# Tuning a minibinder against a nucleotidyltransferase domain

The target is a nucleotidyltransferase domain-containing protein from Pseudomonadota.

Target sequence: MLDEITRRVSEAVHADKIILFGSHAWGHPGPDSDIDLFVIVPDSDEPPHRRPRAIYRALRGLGVPVDLIVQTRDEVRRARRVATSLASKVFSDGRVLHG

Starting minibinder: MSEFDKLIEAAKGMSYSDLKKIVRPRVRKYFEDNGIDVEDEEKIEEFRELTSVLAQGLFDEALSSQ

The two are predicted to dock like this:
């Protein structure tokens, strides 16, 4: 399942990295737990809340609920300066699926 | 104490996944107040997009002061 998700994400966007985080990476996932993916792209002309649309479209039909955070290379670099940021935790404790 | 301050206090120590659970009712209310019905895949995806962005913001705000 994760391999298929990773393949579809990579086909939908040019991703520097795709990182699994949240309960599936560092917690106790339940039957209702969404898969949380952190996707890093080189840049984007879209605001953060619109960036995942192409990816969500590519994931339709899998029947697995996936939540996405899509950030640019520069945004991640800036967020990682703050040790307690989500981006820093994702890089520290997340599971790299691609890149 | 404002609603935002109460939300930040409640967010302290919560996982990202748990933060999504407290954000979702507020996003749902926002959609309802604007006449947006979350029934098709596009609107569900928009709901997920906004929820995730807000949960990340809360995560960063609640933990950056720790």
């Amino acid at each position: 399942m994760l391999d298929e998700i990773t393949r579809r994400v990579s086909e939908a966007v040019h991703a520097d990295k795709i990182i699994l985080f949240g309960s599936h990476a560092w917690g106790h996932p339940g039957p209702d737990s969404d898969i949380d993916l952190f996707v890093i792209v080189p840049d984007s002309d879209e605001p953060p809340h619109r960036r995942p649309r192409a990816i969500y479209r590519a994931l339709r039909g899998l029947g697995v609920p996936v939540d996405l955070i899509v950030q640019t290379r520069d945004e991640v670099r800036r967020a990682r300066r703050v040790a307690t940021s989500l981006a820093s935790k994702v890089f520290s404790d997340g599971r790299v699926l691609h890149g | 104490m404002s609603e935002f301050d109460k939300l930040i206090e409640a967010a302290k120590g919560m996982s990202y996944s748990d933060l999504k659970k407290i954000v979702r009712p507020r996003v749902r209310k926002y959609f309802e107040d604007n006449g947006i019905d979350v029934e098709d895949e596009e609107k569900i995806e928009e709901f997920r997009e906004l929820t995730s962005v807000l949960a990340q913001g809360l995560f960063d705000e609640a933990l950056s002061s720790q």

Every structure and binding outcome here is a computer prediction, with nothing measured in the lab.

## 1. Glu49Met

Glu49, on the binder's third helix, rests against the target's His49, Pro52 and Tyr56. How does Glu49Met look for binding?

Promising: predicted binding improves on the starting design. Methionine keeps those neighbors and adds the target's Arg50 and Arg53. A flexible, nonpolar chain probably suits this ring-lined helical surface better than a carboxylate does. This mutant becomes the reference, the design to beat.

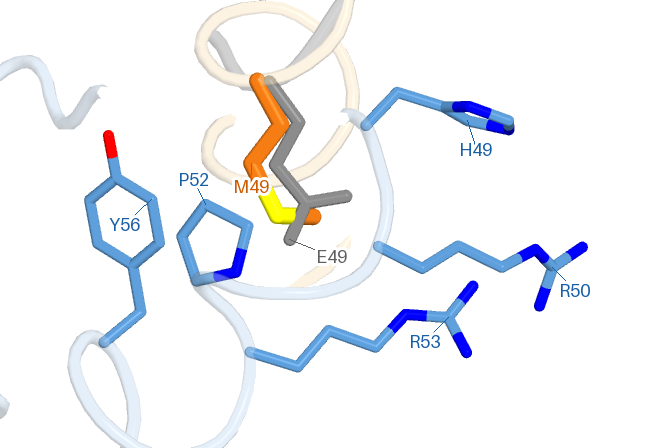
Glu49Met beside the target's His49, Arg50, Pro52, Arg53 and Tyr56, with the old side chain gray, the new one orange and target residues blue. In every panel, a dashed line is a polar contact in that particular model; the text follows the consensus of the predictions, so the two can differ.

## 2. Glu45Tyr + Leu63Phe

Along the same binder helix, Glu45 touches the target's Tyr56 and forms a salt bridge with Arg60, while Leu63 meets Thr84. Is Glu45Tyr + Leu63Phe a worse binder than the reference?

Yes, it is predicted to be worse. Tyr45 still touches Tyr56 and hydrogen-bonds to Arg60, and Phe63 stays on Thr84. But the salt bridge goes, as does the binder's Glu41 contact with Arg60. A looser hold on that arginine may be responsible, though either mutation could contribute.

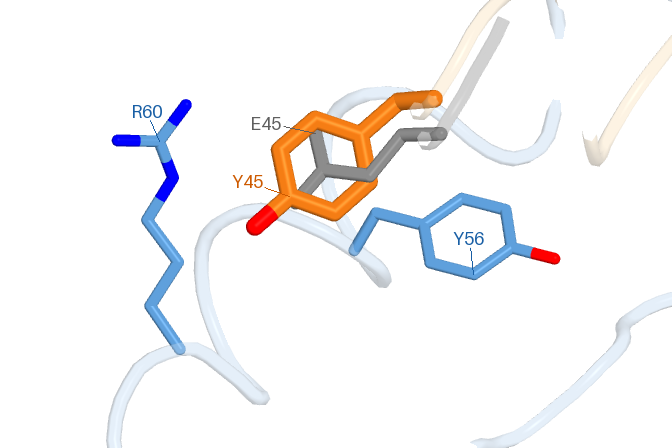
Glu45Tyr with the target's Tyr56 and Arg60.

## 3. Tyr16Arg + Glu41Ser + Glu46Gln

Tyr16, on the binder's second helix, nestles against the target's Phe21, Ile69 and Leu86. Binder residue Glu41 touches Arg60, and Glu46 pairs with Arg53. What does Tyr16Arg + Glu41Ser + Glu46Gln do to binding?

It severely erodes predicted binding, leaving no reliable bound structure to inspect. Putting a charge into a hydrophobic patch is a plausible cause, but the mutant also removes acids facing target arginines.

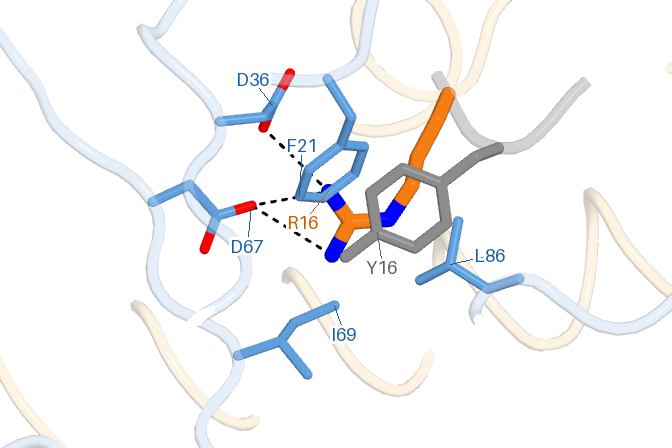
Tyr16Arg with the target's Phe21, Asp36, Asp67, Ile69 and Leu86.

## 4. Gln56His + Leu63Gln + Ser64Ala

The binder's Gln56 lies against the target's Ile69 and Leu86 and hydrogen-bonds to Gln71. Near the binder's C-terminus, Leu63 touches Thr84, which Ser64 only grazes. Does Gln56His + Leu63Gln + Ser64Ala improve the fit?

Yes, modelled binding improves. His56 gives up the hydrogen bond but sits against Ile69, Gln71 and Leu86, where a flat, polar ring may suit the mixed surface. Gln63 and Ala64 contact Thr84 much as their predecessors do, and the binder's Glu46 loses its bridge to Arg53. No mutation can take sole credit, and all three enter the reference.

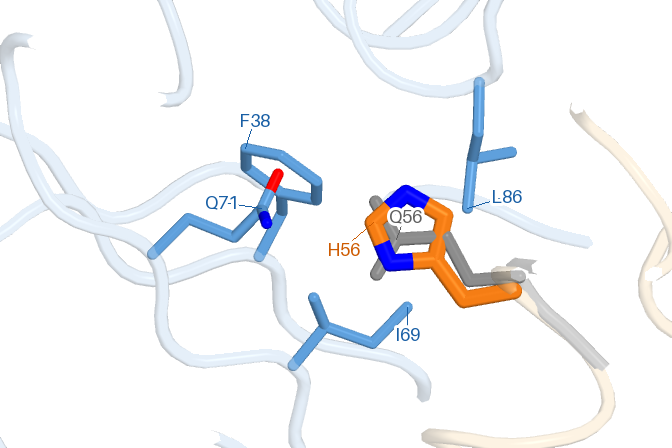
Gln56His with the target's Phe38, Ile69, Gln71 and Leu86.

## 5. Arg48Ile

Arg48, on the binder's third helix, forms salt bridges with the target's Asp34 and Asp67 and leans on Tyr56. Does Arg48Ile leave binding unchanged?

No, predicted binding falls sharply, and the complex cannot be modelled with confidence. Isoleucine has neither the reach nor the charge to engage the aspartates. That probably contributes, though its branched shape could also matter.

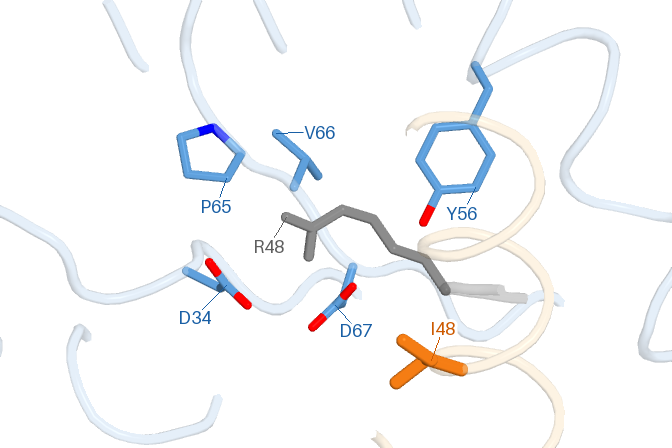
Arg48Ile, overlaid on the reference pose, with the target's Asp34, Tyr56, Pro65, Val66 and Asp67.

## 6. Ser17Leu

Ser17, on the binder's second helix, just brushes the target's Gly22, Ser23 and Asp36. How does binding look with Ser17Leu?

Unremarkable: the prediction is about the same. Leucine settles against Gly22 and Ser23. Elsewhere, binder Glu46 regains Arg53, Arg48 reaches Pro65 and Gln63 hydrogen-bonds to Thr84. The extra contacts bring no clear benefit, so the reference stays.

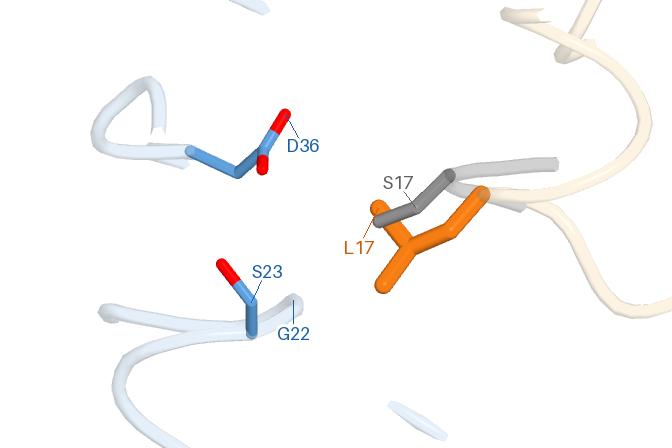
Ser17Leu with the target's Gly22, Ser23 and Asp36.

## 7. Glu41Asp + Glu45Asp + Arg48Leu

The binder's Glu41 and Glu45 meet the target's Arg60, while Arg48 pairs with Asp34 and Asp67. Is Glu41Asp + Glu45Asp + Arg48Leu worse at binding than the reference?

Yes, it is predicted to be far worse, with no trustworthy pose. Shortening the acids while removing the positive charge may weaken too many neighboring contacts at once, but their separate effects are unknown.

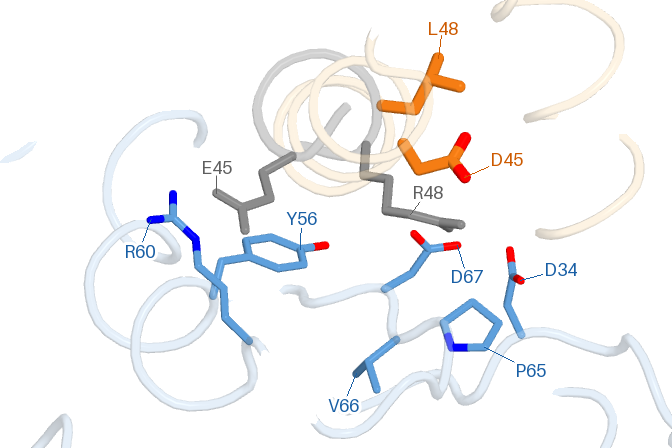
Arg48Leu and Glu45Asp, overlaid on the reference pose, with the target's Asp34, Tyr56, Arg60, Pro65, Val66 and Asp67.

## 8. Glu42Leu + Val53Met

On the binder's third helix, Glu42 skims the target's Arg60, and Val53 sits against Pro48 and His49. How does Glu42Leu + Val53Met change binding?

It weakens predicted binding. Leu42 remains peripheral, and Met53 keeps His49 but loses Pro48. The binder's Glu41 also leaves Arg60, while Glu46 regains Arg53. Methionine may be too long here, or removing an acid near Arg60 may be costly.

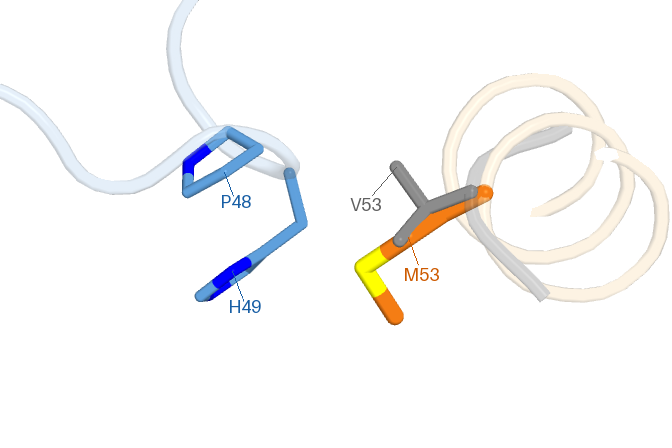
Val53Met with the target's Pro48 and His49.

## 9. Arg48His + His56Leu + Phe59Ile

Binder Arg48 engages the target's Asp34 and Asp67, His56 covers Ile69, Gln71 and Leu86, and Phe59 rests on Ser85 and Leu86. Does Arg48His + His56Leu + Phe59Ile improve complementarity?

No, computed binding gets much worse, and the binder's placement becomes uncertain. Histidine is a short, mostly neutral substitute for arginine, and the rings around Leu86 disappear too. Any of these losses could contribute.

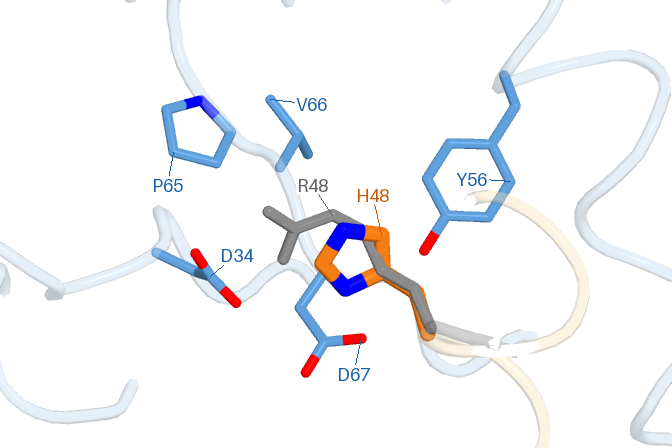
Arg48His with the target's Asp34, Tyr56, Pro65, Val66 and Asp67.

## 10. Tyr16Leu + Arg48Phe

The binder's Tyr16 spans the target's Phe21, Ile69 and Leu86, and Arg48 contacts Asp34, Asp67 and Tyr56. Does binding stay the same with Tyr16Leu + Arg48Phe?

No, predicted binding drops steeply. Leu16 reaches only Phe21, and Phe48 hardly meets Tyr56. The binder's Arg24 also loses Asp34 and Phe59 loses Ser85, although Ser52 gains a hydrogen bond to Asp67. Hydrophobic packing and charge pairing appear to suffer together.

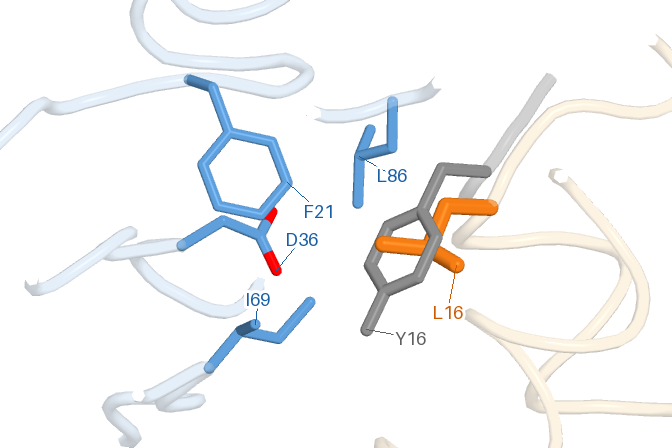
Tyr16Leu with the target's Phe21, Asp36, Ile69 and Leu86.

## 11. Glu46Asp

In the reference, Glu46 on the binder's third helix has no consistent target partner. How does Glu46Asp look?

Unremarkable, with predicted binding essentially unchanged. Asp46 forms a salt bridge with the target's Arg53, as does binder Glu45, and Glu42 makes a backbone hydrogen bond with it. Pairing with Arg53 seems to be worth little, perhaps because water competes for these charges. The mutation is not kept.

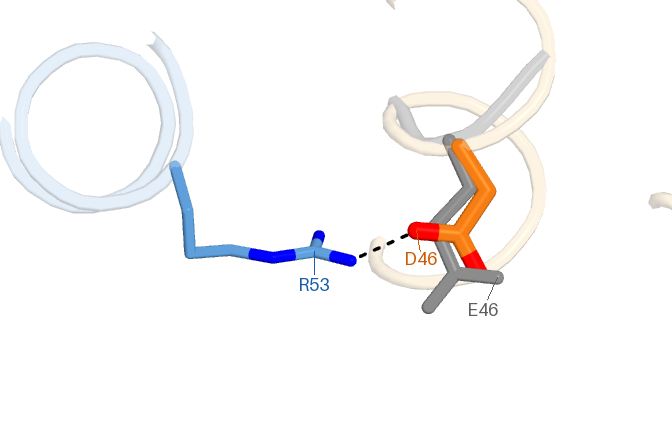
Glu46Asp with the target's Arg53.

## 12. Glu41His + Glu45Leu + Gln63Phe

Binder Glu41 touches the target's Arg60, Glu45 pairs with it, and Gln63 lies on Thr84. Is Glu41His + Glu45Leu + Gln63Phe a weaker binder than the reference?

Yes, much weaker in the prediction. His41 only grazes Arg60, Leu45 retains just Tyr56, and Phe63 stays on Thr84. The binder's Arg48 also loses its aspartate partners. New contacts from Tyr16 and Lys20 to Asp67, and from Glu46 to Arg53, do not compensate. Releasing Arg60 may unsettle this stretch of helix.

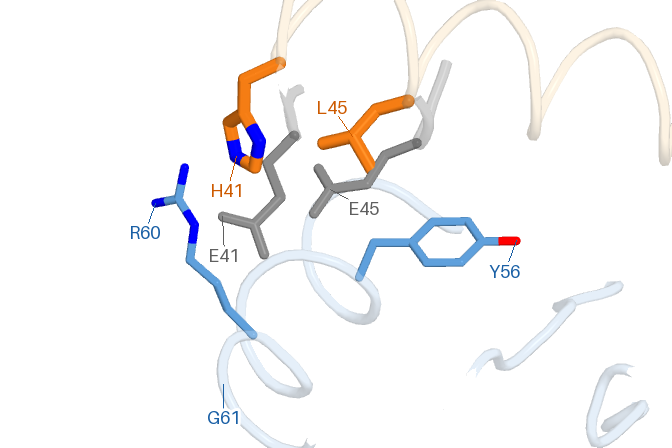
Glu45Leu and Glu41His with the target's Tyr56, Arg60 and Gly61.

## 13. Glu41Asp + Glu45Tyr

Glu41 and Glu45, a turn apart on the binder, both meet the target's Arg60, and Glu45 also touches Tyr56. What is the effect of Glu41Asp + Glu45Tyr?

It erodes predicted binding. The shorter Asp41 has no stable partner, and Tyr45 lies against Tyr56 and Arg60 without a salt bridge. Binder Glu46 regains Arg53. As in mutant 2, the decline accompanies a weaker hold on Arg60, which may explain it.

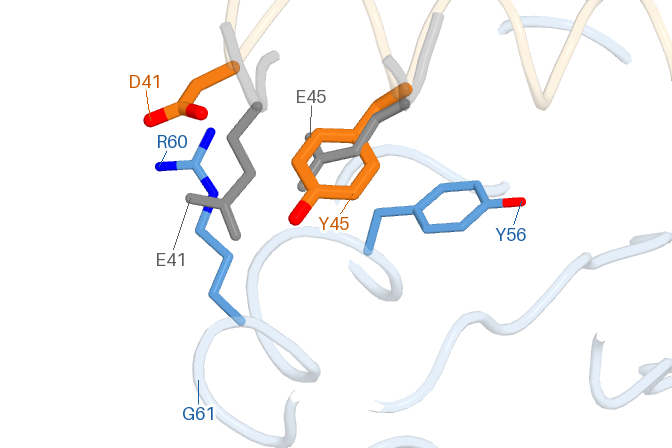
Glu45Tyr and Glu41Asp with the target's Tyr56, Arg60 and Gly61.

## 14. Glu41Gln

The binder's Glu41 rests on Arg60, in a target loop, without forming a salt bridge. Does Glu41Gln make a better fit?

No, modelled binding is about the same. Glutamine preserves the contact, suggesting that length and shape matter more here than charge. The reference stays.

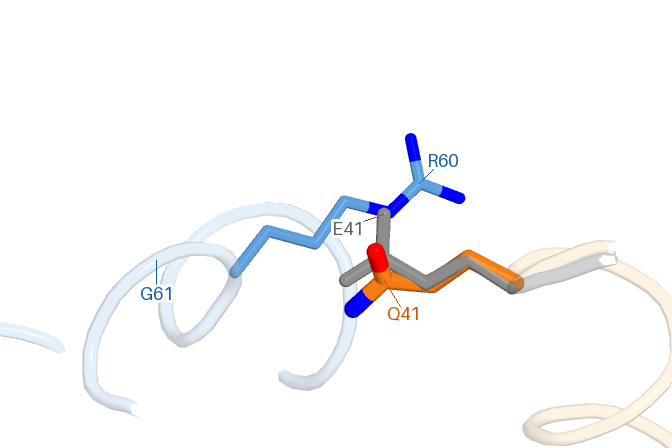
Glu41Gln with the target's Arg60 and Gly61.

## 15. Glu41Gln + Glu45Asp + Arg48Leu

Binder Glu41 and Glu45 hold the target's Arg60, and Arg48 bridges Asp34 and Asp67. Does Glu41Gln + Glu45Asp + Arg48Leu leave binding unchanged?

Yes, predicted binding is roughly level, and the reference stays. Gln41 touches Arg60, Asp45 keeps the salt bridge and Leu48 retains Tyr56. Arg48's bridges are gone, but the binder's Tyr16 gains a hydrogen bond to Asp67, and Lys20 packs against that aspartate.

So Arg48 is replaceable in at least one setting. Mutant 7 differs only in having Asp41, which suggests that reach at position 41 matters when neighboring contacts are weakened.

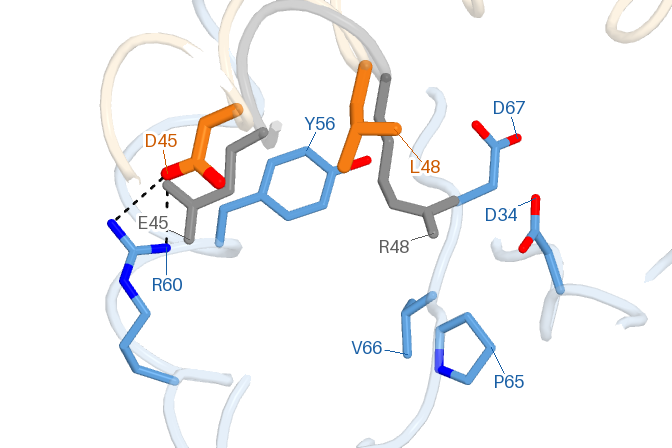
Arg48Leu and Glu45Asp with the target's Asp34, Tyr56, Arg60, Pro65, Val66 and Asp67.

## 16. Val53Ser

The binder's Val53 touches Pro48 and His49 on a target helix. How does Val53Ser look for binding?

Unremarkable: computed binding hardly moves, and valine stays. Serine keeps His49 and loses Pro48. That lost contact alone is therefore unlikely to explain the decline in mutant 8.

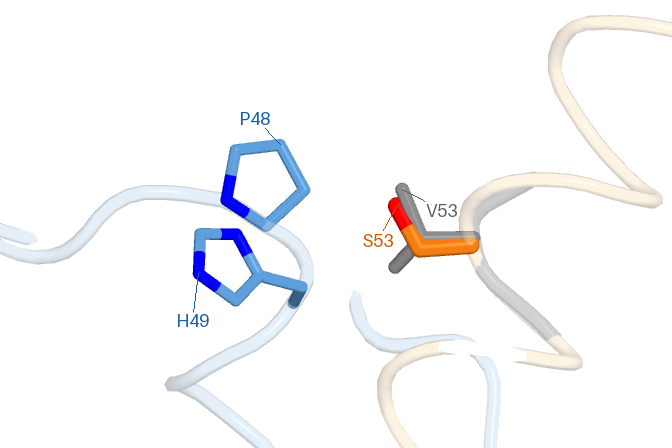
Val53Ser with the target's Pro48 and His49.

## 17. Ser17Leu + Ser52Val

Binder Ser17 brushes the target's Gly22, Ser23 and Asp36. Ser52, on the third helix, only skirts the target strand carrying Asp67, Leu68 and Ile69. Is Ser17Leu + Ser52Val worse than the reference?

No, it is predicted to be better, and it becomes the reference. Leu17 touches Gly22, and Val52 fits against Asp67 and Ile69. The binder's Glu46, Arg48 and Gln63 gain the same contacts as in mutant 6. Since Ser17Leu alone is neutral, valine probably drives the gain by filling space beside Ile69, although it may need Leu17.

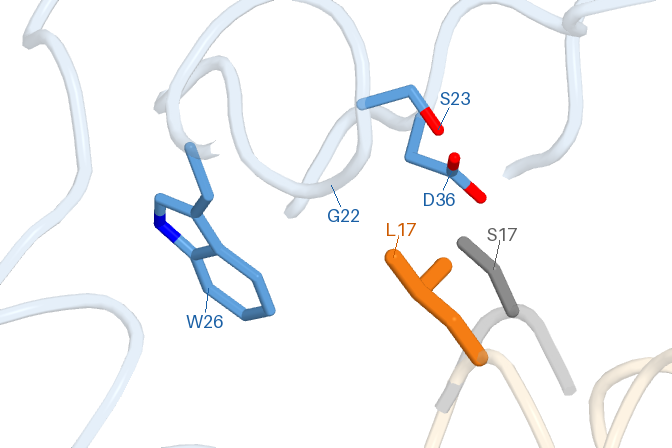
Ser17Leu with the target's Gly22, Ser23, Trp26 and Asp36.

## What this target wants

The best design carries Ser17Leu + Glu49Met + Ser52Val + Gln56His + Leu63Gln + Ser64Ala. It has a confidently modelled interface and is predicted to bind far better than the start.

Final minibinder: MSEFDKLIEAAKGMSYLDLKKIVRPRVRKYFEDNGIDVEDEEKIEEFRMLTVVLAHGLFDEAQASQ

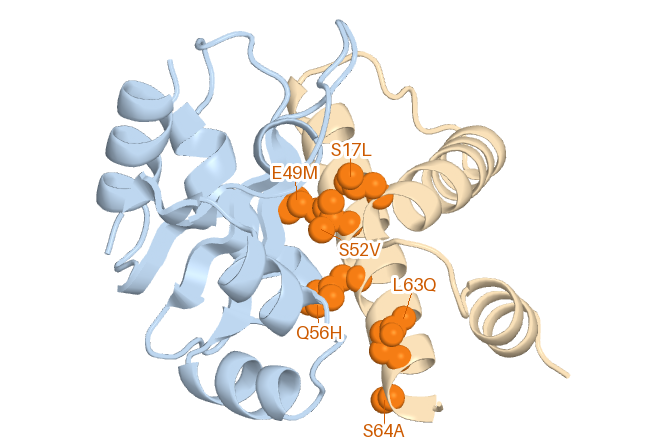
The final complex, with the target pale blue, the binder pale orange and the side chains that differ from the start as orange spheres.

The predictions favor close packing by the binder's Met49 against the target's Pro52, Arg53 and Tyr56, and a small hydrophobic residue, Val52, against Ile69. Around the target's Leu86, they favor rings at binder positions 16, 56 and 59, although these are only varied alongside other mutations.

Charges frame this packing. The binder's Lys20, Arg24 and Arg48 meet the acidic patch of Asp34, Asp36 and Asp67. Of these, only Arg48 is varied, and it is the safest choice at its position despite one tolerated leucine. The target's Arg60 is best met by an acid at binder position 45 and glutamate or glutamine at 41. Binder Asp60, never varied, hydrogen-bonds to Leu86's backbone, and Gln63 offers a polar partner to Thr84.

Binder positions 17, 46 and 53 accept the single substitutions tried with little predicted effect. The predictions argue against shortening residue 41, removing the acid at 45, replacing Tyr16 or casually giving up Arg48. They favor filling gaps while keeping the surrounding charge pairs intact.